User: I have two sequences to work from, a target and a small two-helix binder. The target is a HIT domain-containing protein from the Parcubacteria group: MKNAKMRKDNARTPEQLARMRHLGKSIGCFFCNSNYLKVGASSAIRDGRHWYVKRNDYPYQGSVHHYLIASKKHIAKITNVSAPAWKELLETVRWIERKFKIRGESIFVRSGDMRYTGATLDHLHFHFLVGGLKKKTGTLEDNILVTLGHKSNQRPRS
The binder is a 63-residue minibinder, and this is its starting design: SEDIFKTPVYKYFLEQYMAEQANDAGRELSPEEQKRAEKRFKKIYKAFYEQNREEIEKFLAEQ
How does the binder sit?

Reply: Both helices lie against the target, with a short loop between them. On helix 1, the binder's Phe13 packs on target Gly24 and Ile27, Tyr17 packs on Phe30, and Glu20 and Asp24 hydrogen-bond to His125. The loop residue Leu29 packs on target Tyr58, as does Ala25 just before it. On helix 2, Ile44 packs on Tyr36 and Val39, Phe48 on Ile27 and Asn33, and Phe59 on Met20 and Leu23. Salt bridges join Arg40 to target Asp57 and Glu62 to target Arg19. Everything here, structures and outcomes alike, is computed; none of it has been measured.

User: The first round combines Glu20Asp + Ala25Val + Leu29Met + Phe59Met. What happens?

Reply: The combination is a poorer predicted binder, so the parent sequence stays. In the parent, Glu20 hydrogen-bonds to target Thr120 and His125, Ala25 and Leu29 pack on Tyr58, and Phe59 packs on Met20 and Leu23. The variant has no dependable modelled placement, so its new contacts can't be read. Changing the shape of several packed side chains at once may be the trouble, but the round can't say which replacement matters.

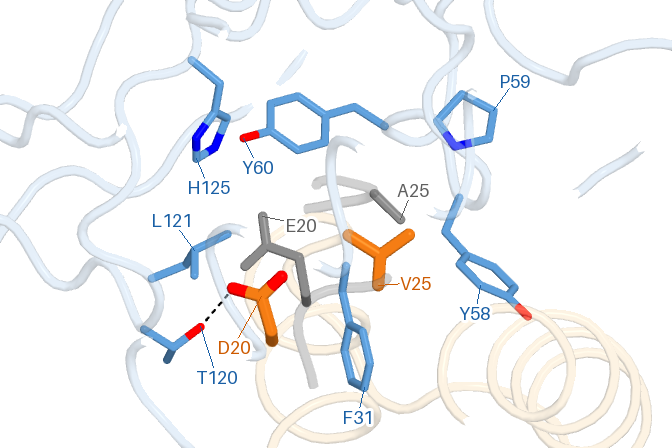
Glu20Asp and Ala25Val near target Tyr58, Thr120, Leu121 and His125, with old side chains gray, new ones orange and target residues blue. Throughout, dashed lines are the polar contacts of just the one model drawn; the description keeps to bonds found in a majority of the models.

User: Next is Ala25Gln + Glu62Asp. One residue is at the end of helix 1, the other near the binder's C-terminus.

Reply: This pair is predicted to bind worse than the parent sequence, which is kept. Ala25 is a small side chain against target Tyr58, and Glu62 forms a salt bridge with target Arg19. Glutamine is bulkier and polar, while aspartate keeps the charge on a shorter side chain. Either could disturb the fit, though the model gives no reliable pose to show how, and the two effects can't be separated.

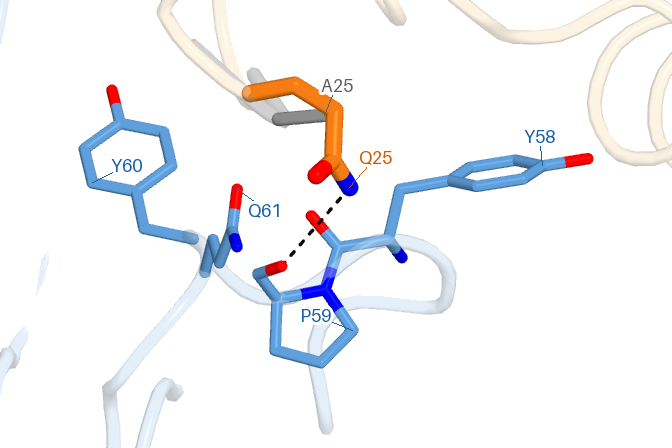
Ala25Gln beside target Tyr58, Pro59, Tyr60 and Gln61.

User: What about Ala37Ser, on helix 2?

Reply: It comes out ahead in the prediction and becomes the new parent sequence. Ala37 only grazes target Tyr58; Ser37 hydrogen-bonds to it. The likely reason is that serine adds a hydroxyl group with almost no extra bulk. The binder's Gln21 also gains a hydrogen bond to target Asp57 in the new model.

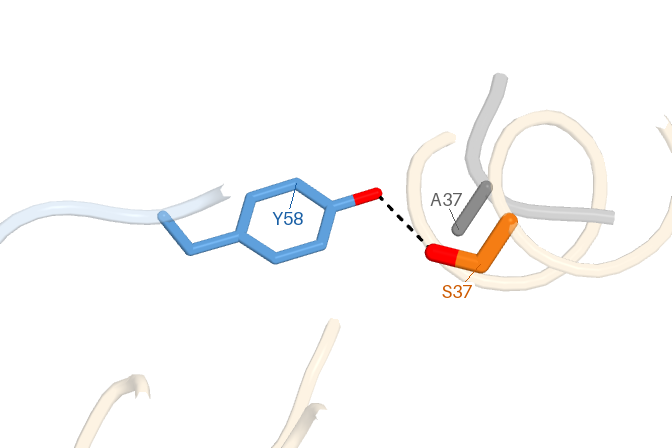
Ala37Ser facing target Tyr58.

User: From that parent, does Arg27Gln in the loop change anything?

Reply: Yes, it is a poorer predicted binder, and Arg27 stays. The arginine has only a slight contact with target Tyr58, and the glutamine has no lasting contact with the target at all. Losing so small a contact, along with a positive charge, may contribute, but the contacts don't fully explain the drop.

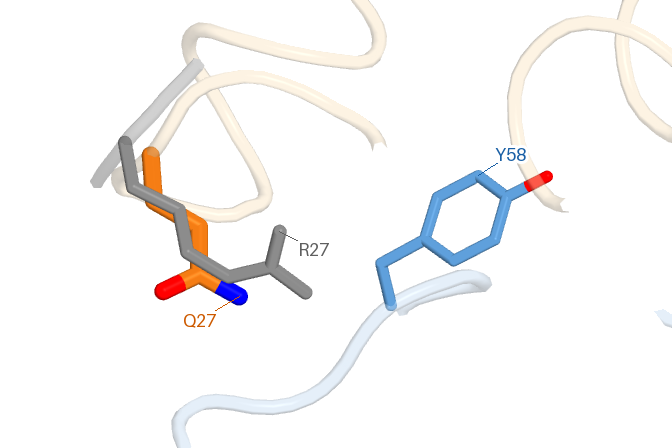
Arg27Gln near target Tyr58.

User: The following round stays in the loop with Gly26Arg + Leu29Asp.

Reply: Together they are predicted to bind far more weakly, so neither is carried forward. Gly26 lightly touches target Tyr60, and Leu29 packs on target Tyr58. The replacements put a large charged side chain where there was none and an acid where there was a greasy contact. Both look unfavorable on those grounds, but the modelled pose is too uncertain to apportion the blame.

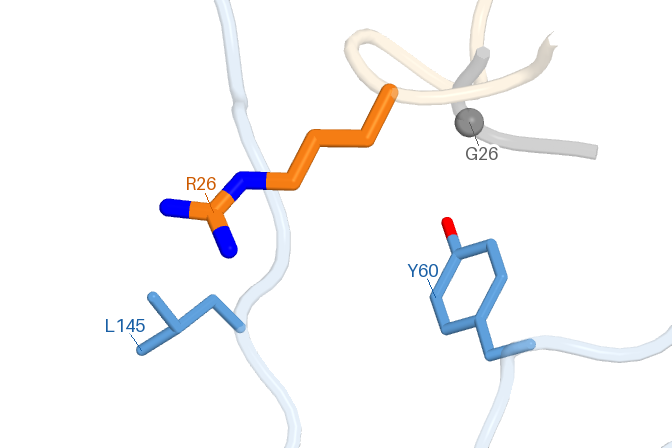
Gly26Arg, with the variant laid onto the earlier design's pose, near target Tyr60 and Leu145.

User: And Tyr17Leu + Leu29Lys?

Reply: This is a much poorer predicted binder, and the parent sequence is unchanged. In this parent, Tyr17 makes a light contact with target Asp57, while Leu29 packs on Tyr58. Leucine removes an aromatic ring, and lysine puts a charge in place of a hydrophobic side chain. Either loss could matter; without a trustworthy pose for the variant, the round doesn't isolate one.

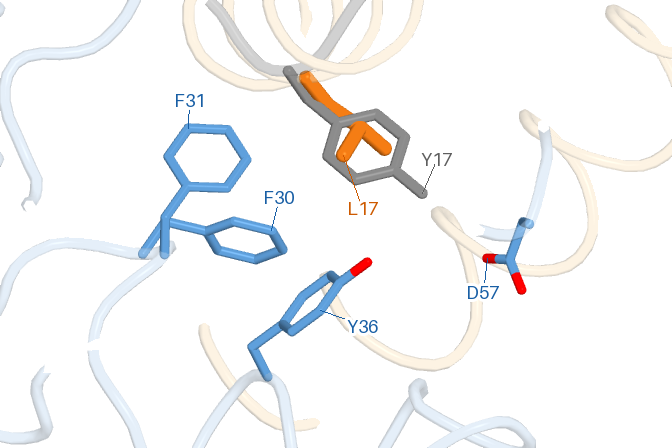
Tyr17Leu near target Phe30, Phe31, Tyr36 and Asp57.

User: Arg40 has a salt bridge to target Asp57. What does Arg40Asn do?

Reply: It comes out level with the parent sequence in the prediction, and Arg40 is retained. The salt bridge disappears, and Asn40 only brushes target Val39 and Ala41. Since the outcome holds steady, that salt bridge probably adds little to the predicted binding.

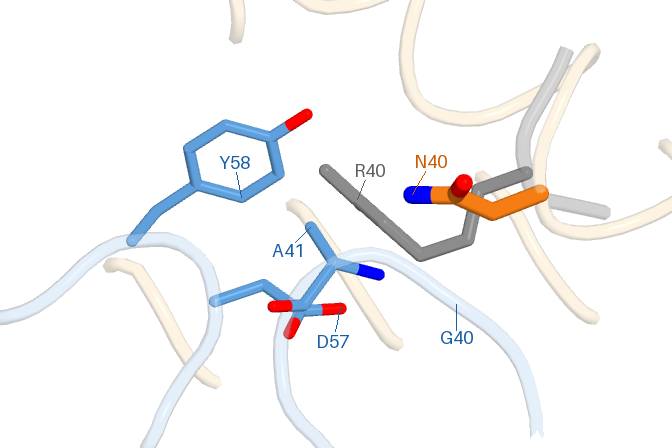
Arg40Asn near target Gly40, Ala41, Asp57 and Tyr58.

User: Now Asp24Asn, a replacement of nearly identical size on helix 1.

Reply: It is predicted to bind worse, so Asp24 stays. The listed contacts are the same before and after: the residue's backbone hydrogen-bonds to target Asn56, and its side chain packs on Leu68 and His127 and hydrogen-bonds to His125 and His127. What changes is the charge. A negative side chain may suit this pair of histidines better than a neutral one, a difference that a list of contacts doesn't capture.

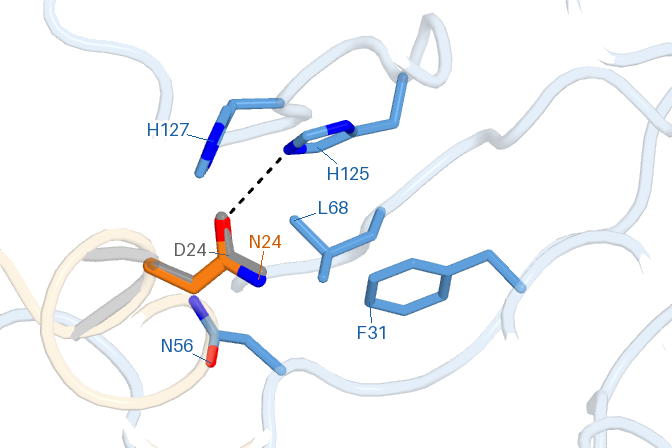
Asp24Asn among target Asn56, Leu68, His125 and His127.

User: Gly26Val is tried alone next. How does it fare?

Reply: It is a far poorer predicted binder, and the parent sequence keeps its glycine. Gly26 has only a light contact with target Tyr60, so lost contact is an unlikely cause. Glycine allows backbone shapes that other residues resist, and the loop may depend on that freedom or on the absence of a side chain. The variant's own placement is not predicted with confidence.

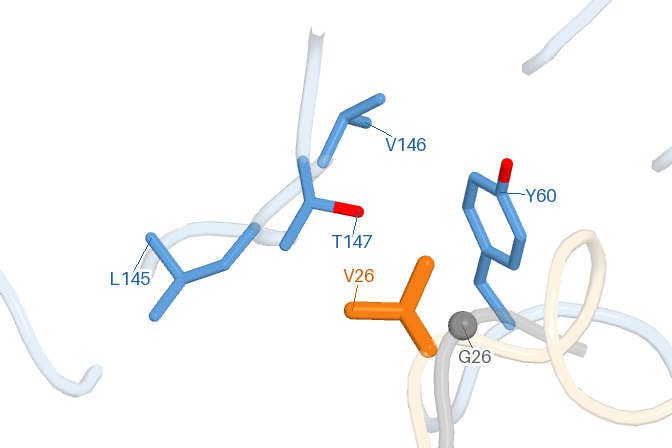
Gly26Val near target Tyr60, Leu145, Val146 and Thr147.

User: Leu29Met also gets a round to itself. Both side chains are hydrophobic, so does the swap matter?

Reply: In the prediction it matters a great deal: the variant comes out far behind, and Leu29 remains. Leucine packs on target Tyr58, whereas the methionine version gives no pose worth reading. Because both residues are hydrophobic, the inference is that shape counts here, with branched leucine fitting better than the longer, more flexible methionine.

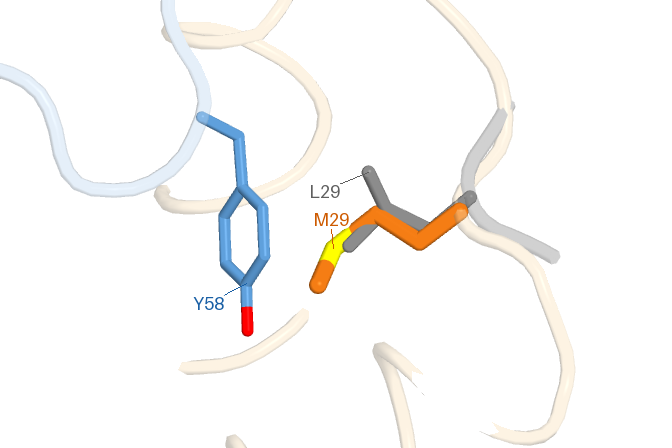
Leu29Met against target Tyr58.

User: Then Gln16Glu + Phe48Ile, one replacement on each helix.

Reply: The pair is a better predicted binder and becomes the parent sequence. Gln16 barely reaches target Phe30, while Glu16 packs on Leu121. At position 48, packing moves from target Ile27 to Asn33. Elsewhere, the binder's Phe41 loses its packing on Phe30 and Glu55 loses its packing on Ile27. With gains and losses mixed, the contacts don't clearly explain the improvement, and neither replacement can claim it alone.

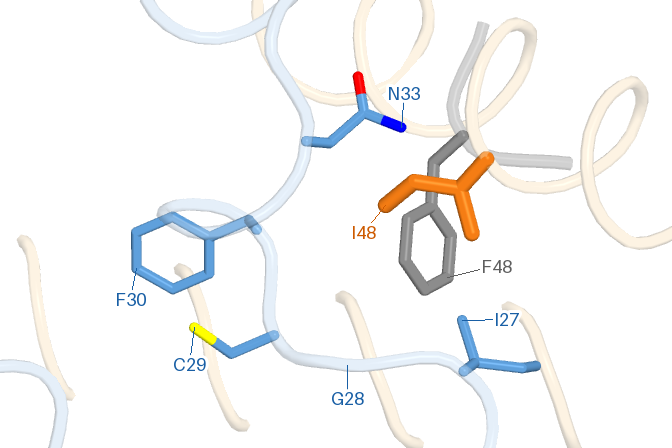
Phe48Ile near target Ile27, Cys29, Phe30 and Asn33.

User: On this new parent, Arg40Asn is tested again. Same answer as before?

Reply: No, this time it is predicted to bind better, and Asn40 is carried forward. Arg40 again gives up its salt bridge with target Asp57, but Asn40 now packs on Gly40. The smaller side chain may settle more closely against that glycine. The same replacement was neutral in the earlier parent, so its value seems to depend on the surrounding sequence.

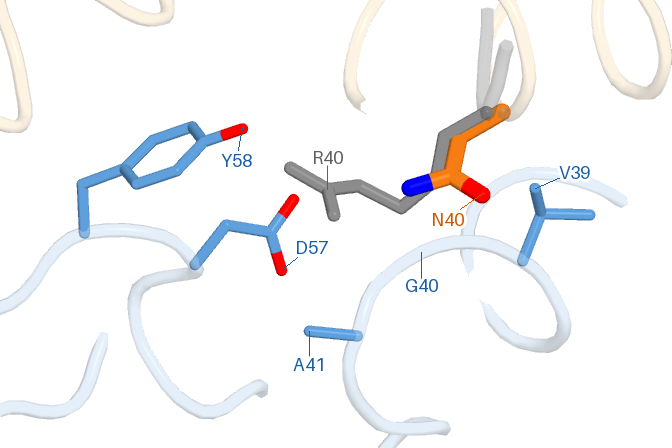
Arg40Asn near target Val39, Gly40, Ala41 and Asp57.

User: The next round changes the far half of helix 2 and its end: Gln51Asn + Asn52Tyr + Phe59Asp + Glu62Lys.

Reply: The set is predicted to bind far worse, and the parent sequence stands. Gln51 hydrogen-bonds to target Asn33, but the shorter Asn51 has no steady contact. Position 52 packs on Ile27 either way. Phe59 packs on Arg19, Met20 and Leu23; Asp59 gains a salt bridge with Arg19 but keeps only the packing on Leu23. Lys62 replaces a salt bridge to Arg19 with mere packing, and like charges there should repel. The binder's Glu55 also loses its packing on Leu23. These losses are plausible causes, not separable ones.

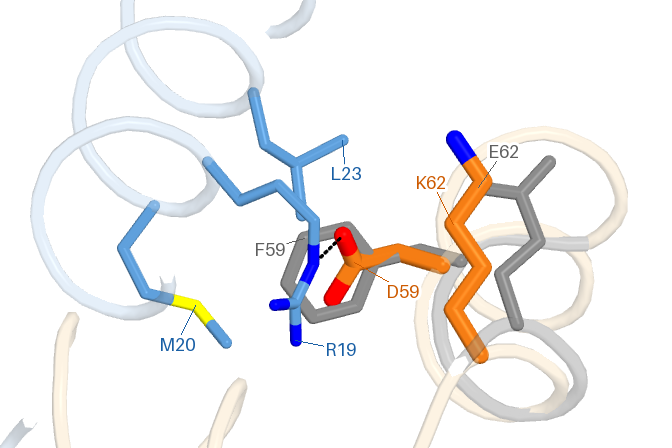
Phe59Asp and Glu62Lys near target Arg19, Met20 and Leu23.

User: What about Tyr17Lys + Asp24Leu + Arg36Glu + Phe41Asn?

Reply: This combination is a far poorer predicted binder, so all four parent residues stay. Tyr17 packs on target Phe30, and Asp24 hydrogen-bonds to His125 and His127. Arg36 and Phe41 make only slight contacts, with Tyr58 and Phe30 respectively. Leucine can't replace the aspartate's hydrogen bonds, and lysine lacks tyrosine's ring, so those two are reasonable suspects. The variant's pose is too unsure to confirm either.

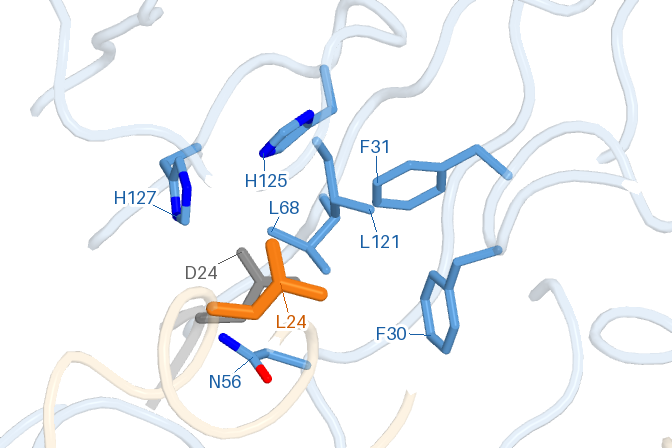
Asp24Leu near target Phe30, Asn56, Leu68, His125 and His127.

User: Tyr17His changes that helix 1 position on its own. Does another aromatic ring serve?

Reply: Not in the prediction: the variant is expected to bind far more weakly, and Tyr17 is kept. His17 still packs on target Phe30, so that contact alone can't account for the result. Other contacts vanish, though: Glu16 with Leu121, Gln21 with Asp57, and Ser37 with Tyr58. Histidine's smaller, more polar ring may be a poor substitute for tyrosine's here.

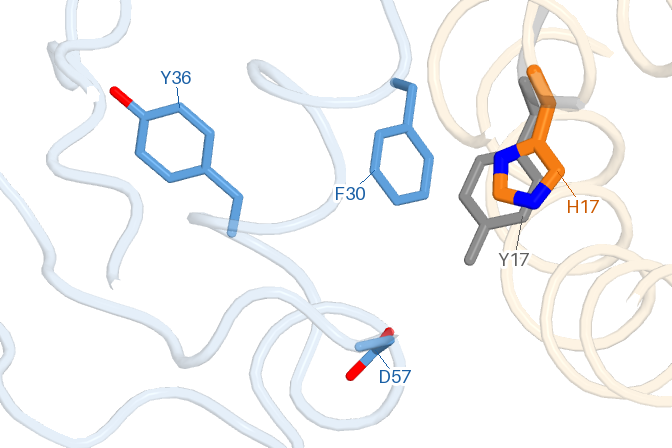
Tyr17His near target Phe30, Tyr36 and Asp57.

User: And Asn23Glu, further along helix 1?

Reply: It comes out even with the parent sequence, which is therefore retained. Asn23 hydrogen-bonds to target Arg110 and to the backbone of Gly118, and packs on Thr120. Glu23 makes a salt bridge with Arg110, hydrogen-bonds to Thr120 and packs on Ala119. Meanwhile, the binder's Glu20 loses its contacts with Leu121. The new charge pairing may simply be offset by that loss.

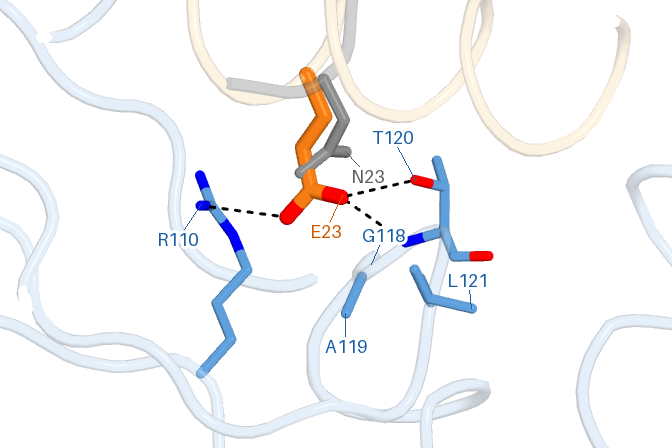
Asn23Glu near target Arg110, Gly118, Ala119, Thr120 and Leu121.

User: The next round is Glu20Thr + Gln21Met + Glu50Gln + Gln51Glu.

Reply: It is a better predicted binder, and all four replacements enter the parent sequence. Thr20 gives up Glu20's hydrogen bond to target His125 and its packing on Phe31 and Leu121, but still bonds to Thr120 and packs on Phe30. Met21 trades a hydrogen bond with Asp57 for packing on Phe30 and Tyr58. Glu51 keeps the bond to Asn33, and position 50 has no steady contact before or after. Methionine's hydrophobic side chain suits those two aromatic residues, a plausible but unproven source of the gain.

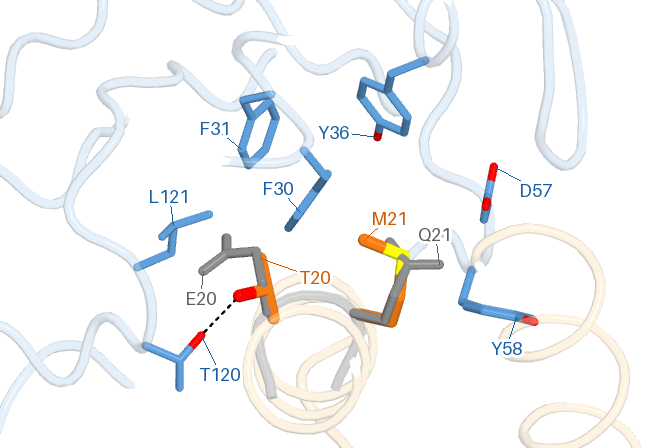
Glu20Thr and Gln21Met near target Phe30, Asp57, Tyr58 and Thr120.

User: Which sequence is the overall best, then?

Reply: The one from that round, a far better predicted binder than the starting design: SEDIFKTPVYKYFLEEYMATMANDAGRELSPEEQKRSEKNFKKIYKAIYQENREEIEKFLAEQ

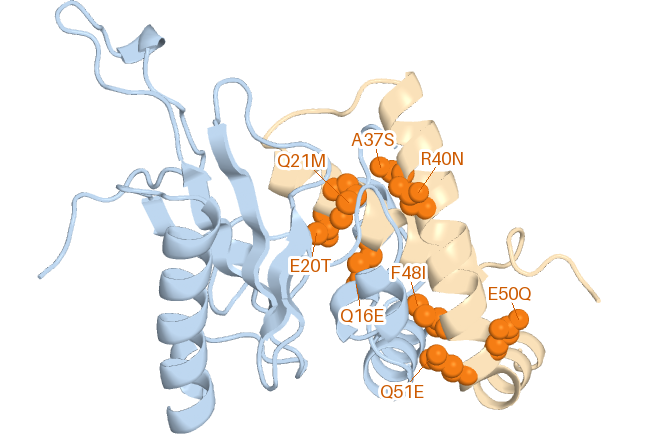
The whole final complex, with the target pale blue, the binder pale orange and the side chains that differ from the start shown as orange spheres.

User: What does this target want from a binder?

Reply: The predictions favor a hydrophobic, closely shaped contact with target Tyr58. Leucine at binder position 29 is the clearest case, since even methionine alone is much worse there. Position 26 should stay glycine. Ala25 also packs on Tyr58, and both larger replacements sit in losing combinations, so keeping it small is sensible but unproven. Ser37 adds a useful hydrogen bond to the same tyrosine.

Near target Phe30, keep Tyr17; histidine fails alone, and leucine and lysine fail in company. Met21 is favored as part of a group. Opposite His125 and His127, keep the acid at position 24, because even neutral asparagine is predicted to weaken binding.

At the far end of helix 2, Phe59 against Met20 and Leu23, and acidic Glu62 beside Arg19, look worth keeping, though their replacements were only tested in combinations. Position 51 needs a side chain that reaches Asn33, as glutamine and glutamate do.

Position 40 doesn't need its salt bridge: asparagine is neutral in one parent and better in another. Position 23 tolerates asparagine or glutamate. Above all, avoid bulk at Gly26, charge at Leu29 and the loss of tyrosine at 17, and don't judge a replacement by its number of contacts alone.